The target was Group-specific protein from Bacillales.

Target sequence: MSTGIPRSNFRLIEREYEDVIEEIRNGAAGLPSDPPGAIRKTIVFKDLTKLSCQEIISEGIIEFYQYDFYDNDGNIVMKFHSEPHEDKKYQTDTEPFHMHVRKDEHDLKASVRLPNKHFKELVQIINLIITSPHLHYAFTQQGGNATTVSVKKGKPVKRKR

Starting minibinder sequence: MSEQQKRLKEEIKELKEEVGDKNKQIMILLILLEMLVESEELEDFVERALRRVKRMWEEFKRQ

Folding the sequences together gives this model.
């Protein structure tokens, strides 16, 4: 099923979010940029987190997309995907949007798949990402203590007390 | 639905009502947590994240 969402305008996004975007690179997920029928871009934010963007385009509309958000160490944090089903061109545009959320800092296979009811378009996803640095820390700090985040200057924290 | 999940849903709902239109950034985070709390696997994450969001809200109100 098509998403019904027009292809993203990355030049406009770069301008509207210039305060938080460091650059938008061509290519995503190790694949070259923009082959026919696809858009592949990587949004690099000023805090060095990244959003890997792939949109598969038919007639100016996104057939499906994959937006993968990475922390500044290159670990996946959240994925926002749409997936076509057989005959989805004739179904509603609210399914198949879903998210994957990491629950374990060290194991990407420990992710949870959820229906995505609210953050379906790239701009909505960017707005979530730029407002959620505290959520990123919650993912990366097992045990949930914000105070332990305050200080890993120059030294890994593997030491156990 | 677990007891922790039920508590978190109620806390999120109450905070959403308190925040309202006063802080869009905090509201976006609460909407995300409302979605995530539907998964029992994420209850501990949601609880940790909600604590941080509550701190953000309290700091905002002091300004």
């Amino acid at each position: 099923m098509s998403t019904g969402i027009p292809r993203s305008n990355f030049r406009l996004i770069e301008r509207e979010y210039e305060d938080v975007i460091e650059e938008i690179r061509n290519g995503a997920a190790g694949l070259p940029s923009d082959p026919p029928g696809a858009i592949r871009k990587t949004i690099v934010f000023k805090d060095l987190t990244k959003l890997s963007c792939q949109e598969i385009i038919s007639e100016g509309i996104i057939e499906f997309y994959q937006y993968d958000f990475y922390d500044n160490d290159g670990n996946i944090v959240m994925k926002f995907h749409s997936e076509p089903h057989e005959d989805k061109k004739y179904q509603t545009d609210t399914e198949p949007f879903h998210m994957h959320v990491r629950k374990d800092e060290h194991d990407l296979k420990a992710s949870v798949r959820l229906p995505n009811k609210h953050f379906k378009e790239l701009v909505q996803i960017i707005n979530l990402i730029i407002t959620s640095p505290h959520l990123h820390y919650a993912f990366t700090q097992q045990g949930g203590n914000a105070t332990t985040v305050s200080v890993k200057k120059g030294k890994p924290v593997k030491r156990k007390r | 639905m677990s007891e922790q999940q039920k508590r978190l849903k109620e806390e999120i709902k109450e905070l959403k009502e308190e925040v309202g239109d006063k802080n869009k950034q905090i509201m976006i985070l609460l909407i995300l947590l409302e979605m995530l709390v539907e998964s029992e696997e994420l209850e501990d994450f949601v609880e940790r994240a909600l604590r941080r969001v509550k701190r953000m809200w309290e700091e905002f109100k002091r300004q």

All structures and outcomes described here were computed predictions, and none was measured in an experiment.

## Round 1: L32→F

L32, on the binder's second helix, lay against target residues F119, L128 and L135. The L32→F variant was predicted to be a stronger binder than the starting sequence and became the working design. The phenylalanine kept F119 and L128 and reached M78 and M99 on the target's strands. Its larger ring probably filled this hydrophobic pocket more completely.

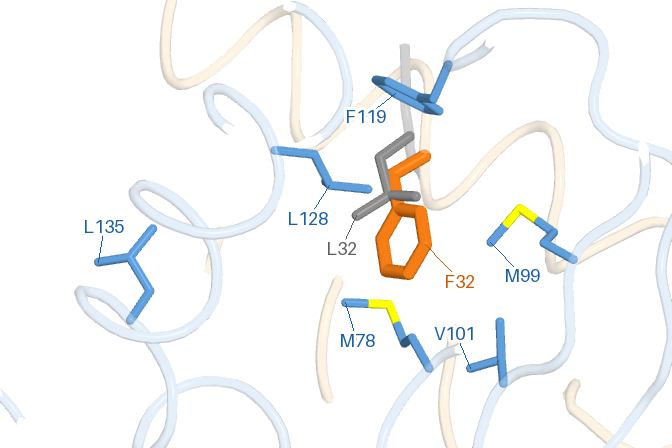
L32→F, with the old side chain in gray, the new one in orange, and target residues M78, M99, V101, F119, L128 and L135 in blue. In every panel, a dashed line is a polar contact in that particular model; a bond that most other predictions lack is treated as absent in the text.

## Round 2: I31→H

Next door, binder residue I31 rested on the target's H118 and F119. In the I31→H mutant, predicted binding was greatly diminished, and the mutation was dropped. The binder could not be placed reliably on the target. A polar imidazole may have been a poor substitute for an aliphatic side chain against these rings.

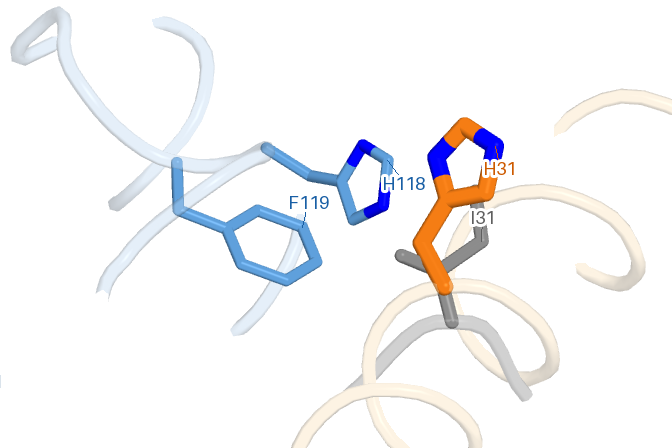
I31→H beside target residues H118 and F119.

## Round 3: R52→V

R52, on the binder's third helix, leaned on target Y137. Modelling suggested that R52→V had little effect on recognition of the target, and the working design kept its arginine. The valine only grazed target H134, while binder L42 picked up target L114 and binder R48 hydrogen-bonded to the backbone of target A138. Either the arginine contributed little or these gains offset its loss.

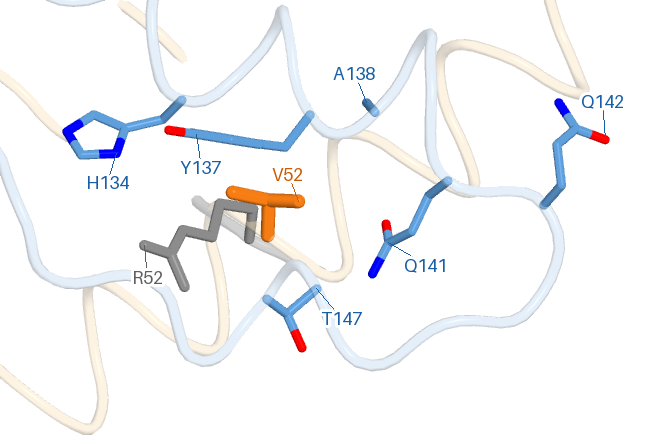
R52→V with target residues including H134, Y137 and A138.

## Round 4: E41→D and E59→K

E41, in a binder loop, formed a salt bridge with target K103 and touched V112, whereas E59, on the third helix, had no consistent partner on the target. Engineered into the working design, E41→D and E59→K loosened predicted binding severely, and neither was kept. No dependable bound arrangement emerged. The shorter aspartate may have struggled to reach K103, but its effect could not be separated from the charge reversal at position 59.

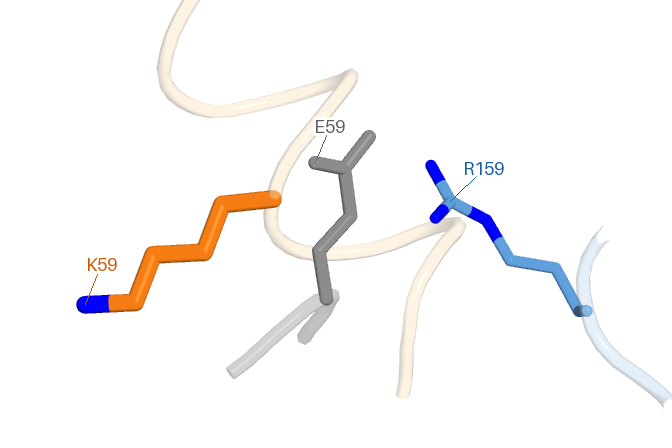
E59→K near target R159, with the variant superimposed on the earlier design's pose.

## Round 5: I31→L

This mutation exchanged the binder's I31, which sat on target H118 and F119, for its isomer. With I31→L, predicted binding improved, and the leucine joined F32 in the working design. It touched the same target residues, and binder E34 gained a hydrogen bond to H118. Moving the branch point away from the backbone may have improved the fit while preserving hydrophobicity, and leucine also generally suits a helix better.

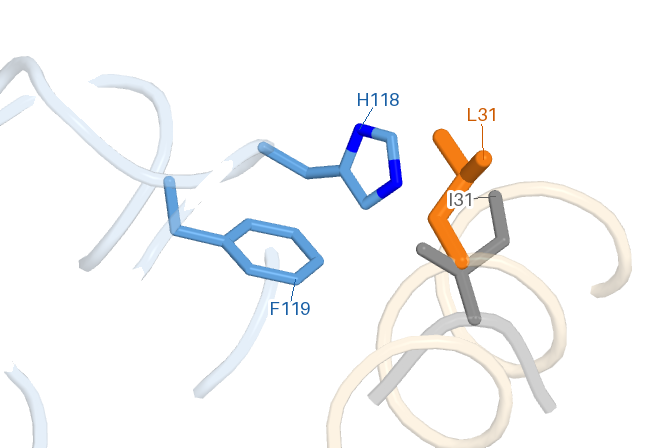
I31→L beside target residues H118 and F119.

## Round 6: F32→R

Binder F32 was by now surrounded by target M78, M99, F119, L128, L135 and F139. In the prediction, F32→R seemed to hurt binding badly, so the phenylalanine stayed. The variant had no well-defined position on the target. The likely cause was the cost of burying a charged group in a pocket lined with nonpolar side chains.

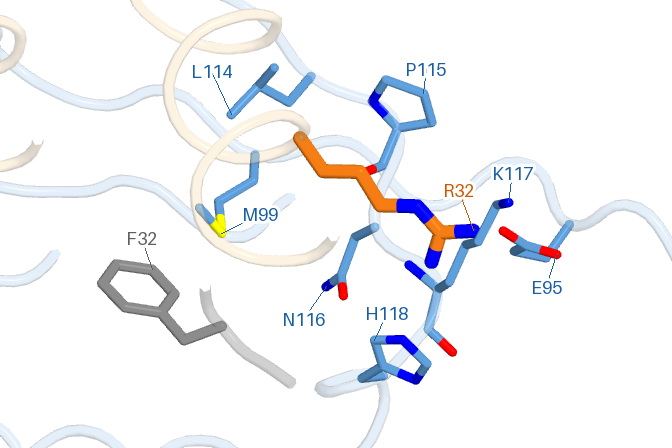
F32→R superimposed on the earlier design's pose, with target residues including E95, M99, L114 and H118.

## Round 7: I28→V and L31→G

On the binder's second helix, I28 touched target F119, N127, L128 and T131, and L31 covered H118 and F119. The variant carrying I28→V and L31→G was predicted to be a much weaker binder than the working design and was discarded. Its placement was too uncertain to assign contacts. Both mutations removed hydrophobic surface, and glycine tends to destabilize helices, so either or both could have been responsible.

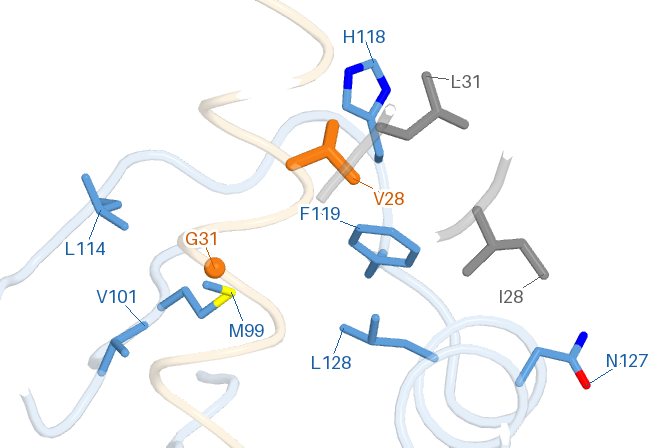
I28→V and L31→G overlaid on the earlier design's pose, with target residues including H118, F119, N127 and L128.

## Round 8: L29→K

Binder L29 lay against T131 and L135 in a helical part of the target. For the L29→K mutant, computed binding was diminished, and the leucine was retained. The lysine still touched T131 and hydrogen-bonded to its backbone, but no longer met L135. The binder shifted, separating its A49 from target L135 and its R52 and M56 from target H134. The new hydrogen bond apparently did not repay the lost packing.

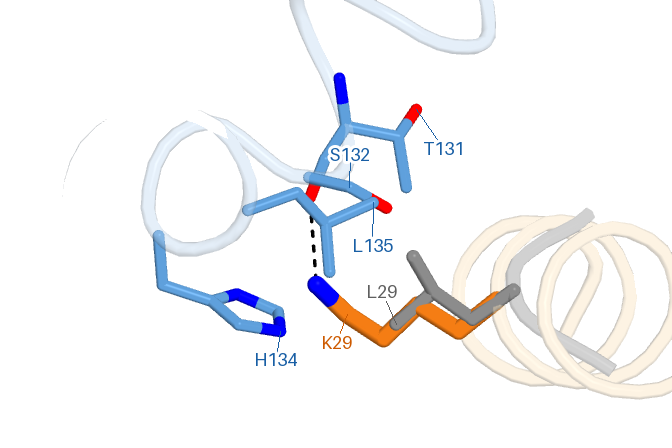
L29→K with target residues T131, S132, H134 and L135.

## Round 9: M56→S

M56, on the binder's third helix, rested on target H134. The model suggested that M56→S strongly hindered recognition of the target, and it was not adopted. The binder settled differently, with the serine hydrogen-bonded to the backbone of target V149, and target L135 meeting binder F45 instead of A49. Methionine's long, nonpolar side chain may have held this helix against H134 in a way serine could not.

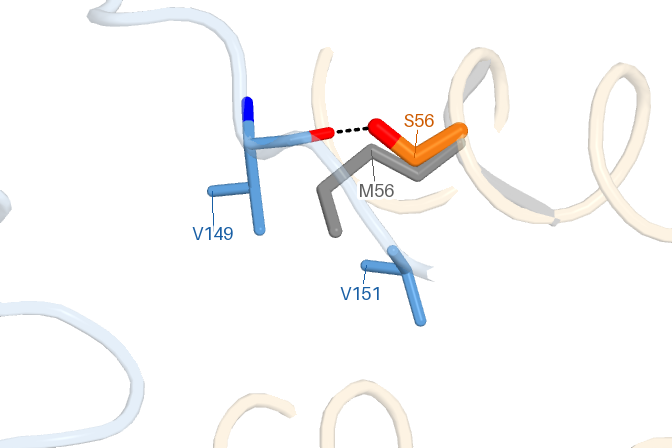
M56→S with target residues V149 and V151, with the old binder overlaid on the new pose.

## Round 10: I28→A and R48→E

Binder I28 sat among target F119, N127, L128 and T131, while binder R48, on the third helix, only brushed target Q141. Introduced together, I28→A and R48→E greatly loosened modelled binding, and both were dropped. The alanine scarcely reached the isoleucine's partners, and the glutamate made no lasting target contact. Among other rearrangements, binder E38 gained a salt bridge to target K117, and binder E34 lost its hydrogen bond to target H118. Lost bulk at position 28 was a plausible cause, although neither mutation was tested alone.

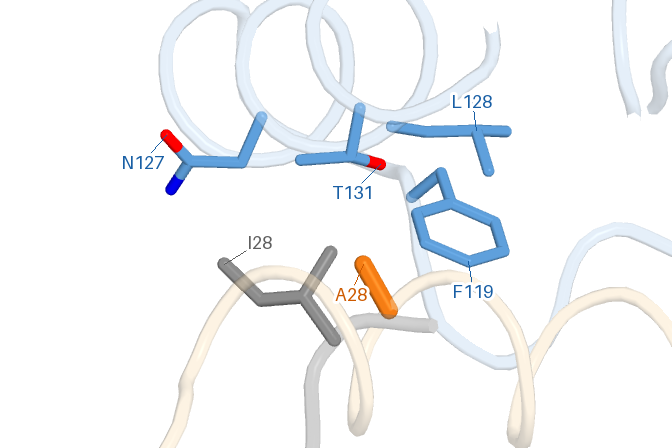
I28→A with target residues F119, N127, L128 and T131.

## Round 11: L33→D

L33, on the binder's second helix, made only glancing contact with target L135. With L33→D, predicted binding weakened sharply, and the working design was left unchanged. No trustworthy model of the complex resulted. So light a contact did not explain the loss, and the aspartate may instead have disturbed the helix or the binder's own hydrophobic core.

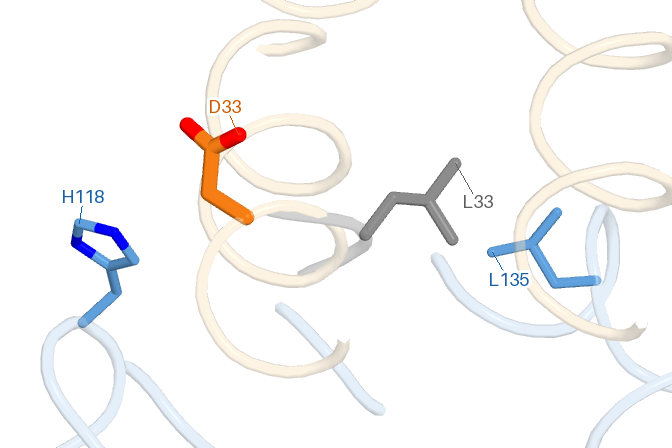
L33→D superimposed on the earlier design's pose, with target residues H118 and L135.

## Round 12: F45→L

F45, on the binder's third helix, touched target A138. F45→L seemed to hurt computed binding and was not carried forward. The leucine lay against target F139 instead. It remained hydrophobic, but probably covered this stretch of the target less well than the broader aromatic ring.

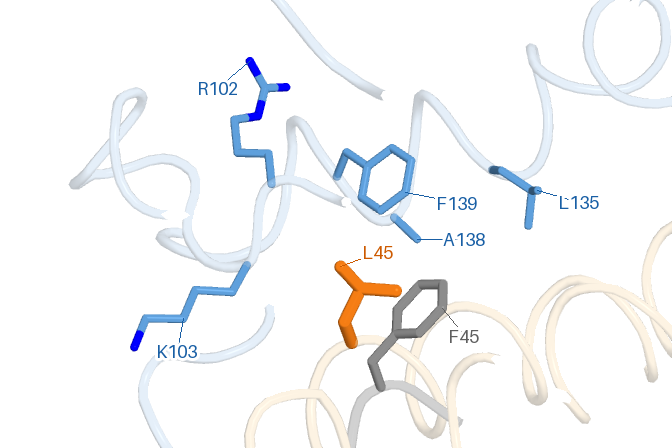
F45→L with target residues R102, K103, L135, A138 and F139.

## Round 13: F32→M and M35→A

Binder F32 occupied the pocket formed by target M78, M99, F119, L128, L135 and F139. One turn along, binder M35 touched target M99, N116, H118 and F119. The variant with F32→M and M35→A was predicted to bind far more weakly than the working design and was set aside. It could not be positioned with any certainty. Losing the ring and shortening its neighbor probably left the center of the interface underfilled, though each mutation's share was unknown.

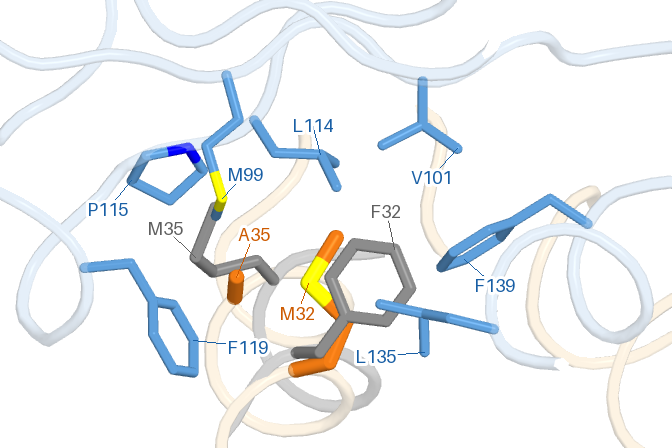
F32→M and M35→A with target residues including M99, L114, F119, L135 and F139.

## Round 14: L36→I

Binder L36 lightly touched M99, V101 and L114 on the target's strands. In the L36→I mutant, predicted binding fell steeply, so the leucine stayed. The prediction gave no reliable binding arrangement, and the earlier contacts did not account for so large an effect. Isoleucine's branch beside the backbone may have fitted poorly at this point in the helix.

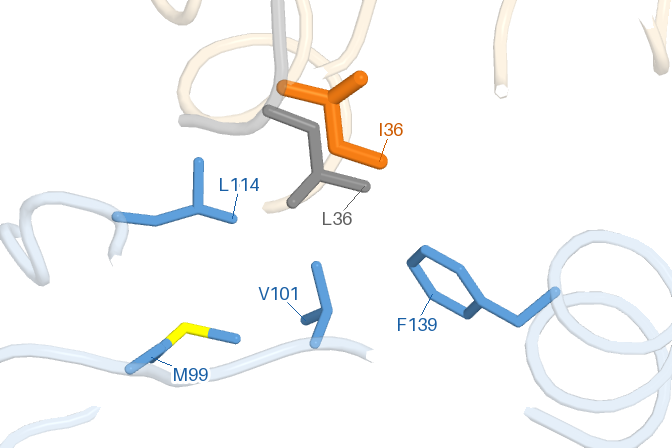
L36→I with target residues M99, V101, L114 and F139.

## Round 15: Q25→E and M35→V

On the binder's second helix, Q25 rested on target T131, and M35 on target M99, N116, H118 and F119. Modelling suggested that Q25→E and M35→V together enhanced recognition of the target, and both entered the working design.

The glutamate stayed on T131, while the valine traded N116 for L114 and kept the methionine's other partners. Binder E34 now also lay against target H118, and binder E38 formed a salt bridge with target K117, although binder I28 lost target F119 and binder F45 lost target A138. A compact hydrophobic residue at position 35 may have let the helix settle against the target loop carrying K117 and H118, but the gain could be credited only to the pair.

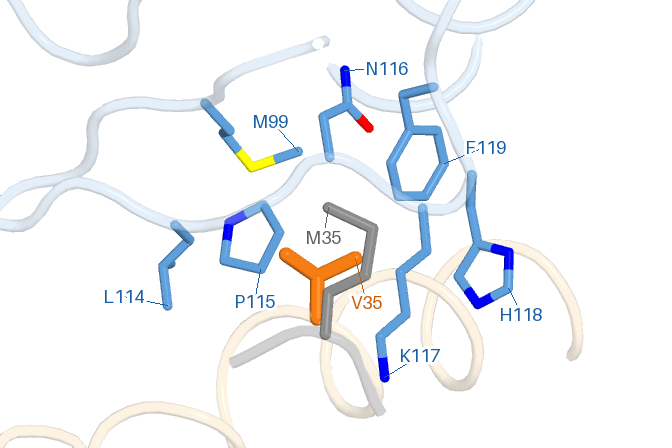
M35→V with target residues including M99, L114, N116, K117, H118 and F119.

## Round 16: L42→A

L42, in the loop between the binder's second and third helices, lay against target K103. Built into the working design, L42→A loosened predicted binding drastically and was rejected. The alanine had no persistent target contact. Contacts along the second helix were also reshuffled: binder I28 regained target F119 but lost N127, and binder L31 lost F119. The leucine may have braced the loop and so helped to seat that helix.

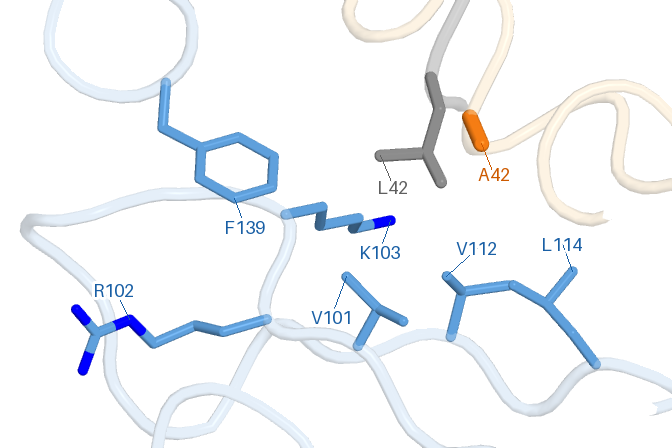
L42→A with target residues including V101, K103, V112 and L114.

## Round 17: L31→T

Binder L31 still covered target H118 and F119. With L31→T, modelled binding weakened greatly, and the leucine was kept. The threonine touched the same residues, but target H118 lost its hydrogen bond to binder E34 and its packing with binder E34 and V35. A smaller, polar side chain less suited to a helix probably gave this cluster poorer support.

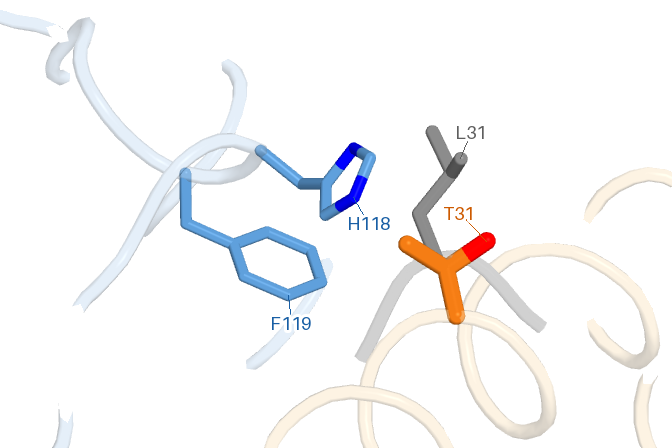
L31→T beside target residues H118 and F119.

## The resulting design

The best design overall came from round 15 and carried Q25→E, I31→L, L32→F and M35→V. It was predicted to bind far better than the starting minibinder, and its interface was modelled with confidence.

Final sequence: MSEQQKRLKEEIKELKEEVGDKNKEIMILLLFLEVLVESEELEDFVERALRRVKRMWEEFKRQ

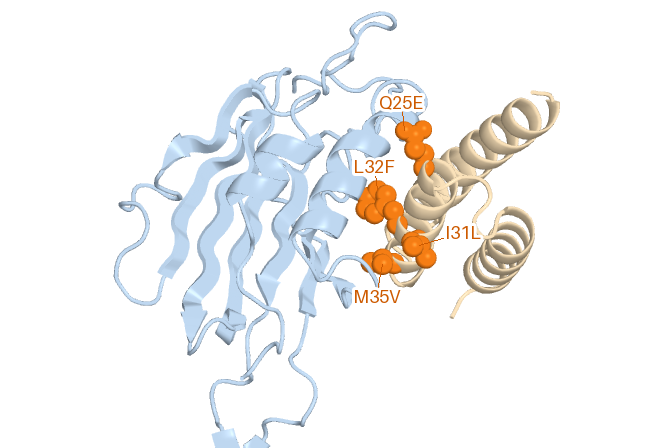
The final complex, with the target in pale blue, the binder in pale orange, and the side chains that differ from the start as orange spheres.

## What the target wanted from a binder

The predictions favored a hydrophobic face on the binder's second helix, centered on an aromatic residue at position 32 in the pocket around target M78, M99, F119, L128 and L135. Leucine was the best residue tried at position 31, against target H118 and F119. Isoleucine at 28 and leucine at 29 suited the target's helical surface from N127 to L135, and valine at 35 did well when paired with glutamate at 25. At the edge, binder E34 and E38 made polar contacts with target H118 and K117, though neither was varied. Beyond this helix, the models preferred large nonpolar side chains: binder L42 against target K103, binder F45 against target L135, Y137 and F139, and binder M56 against target H134. Position 52 tolerated valine.

The predictions disfavored the charged residues tried at binder positions 29, 32 and 33, polar residues at 31, smaller side chains at 42, 45 and 56, and even isoleucine for leucine at 36. Shortening I28 or E41, or combining methionine at 32 with alanine at 35, also appeared best avoided, although that evidence came only from double mutants.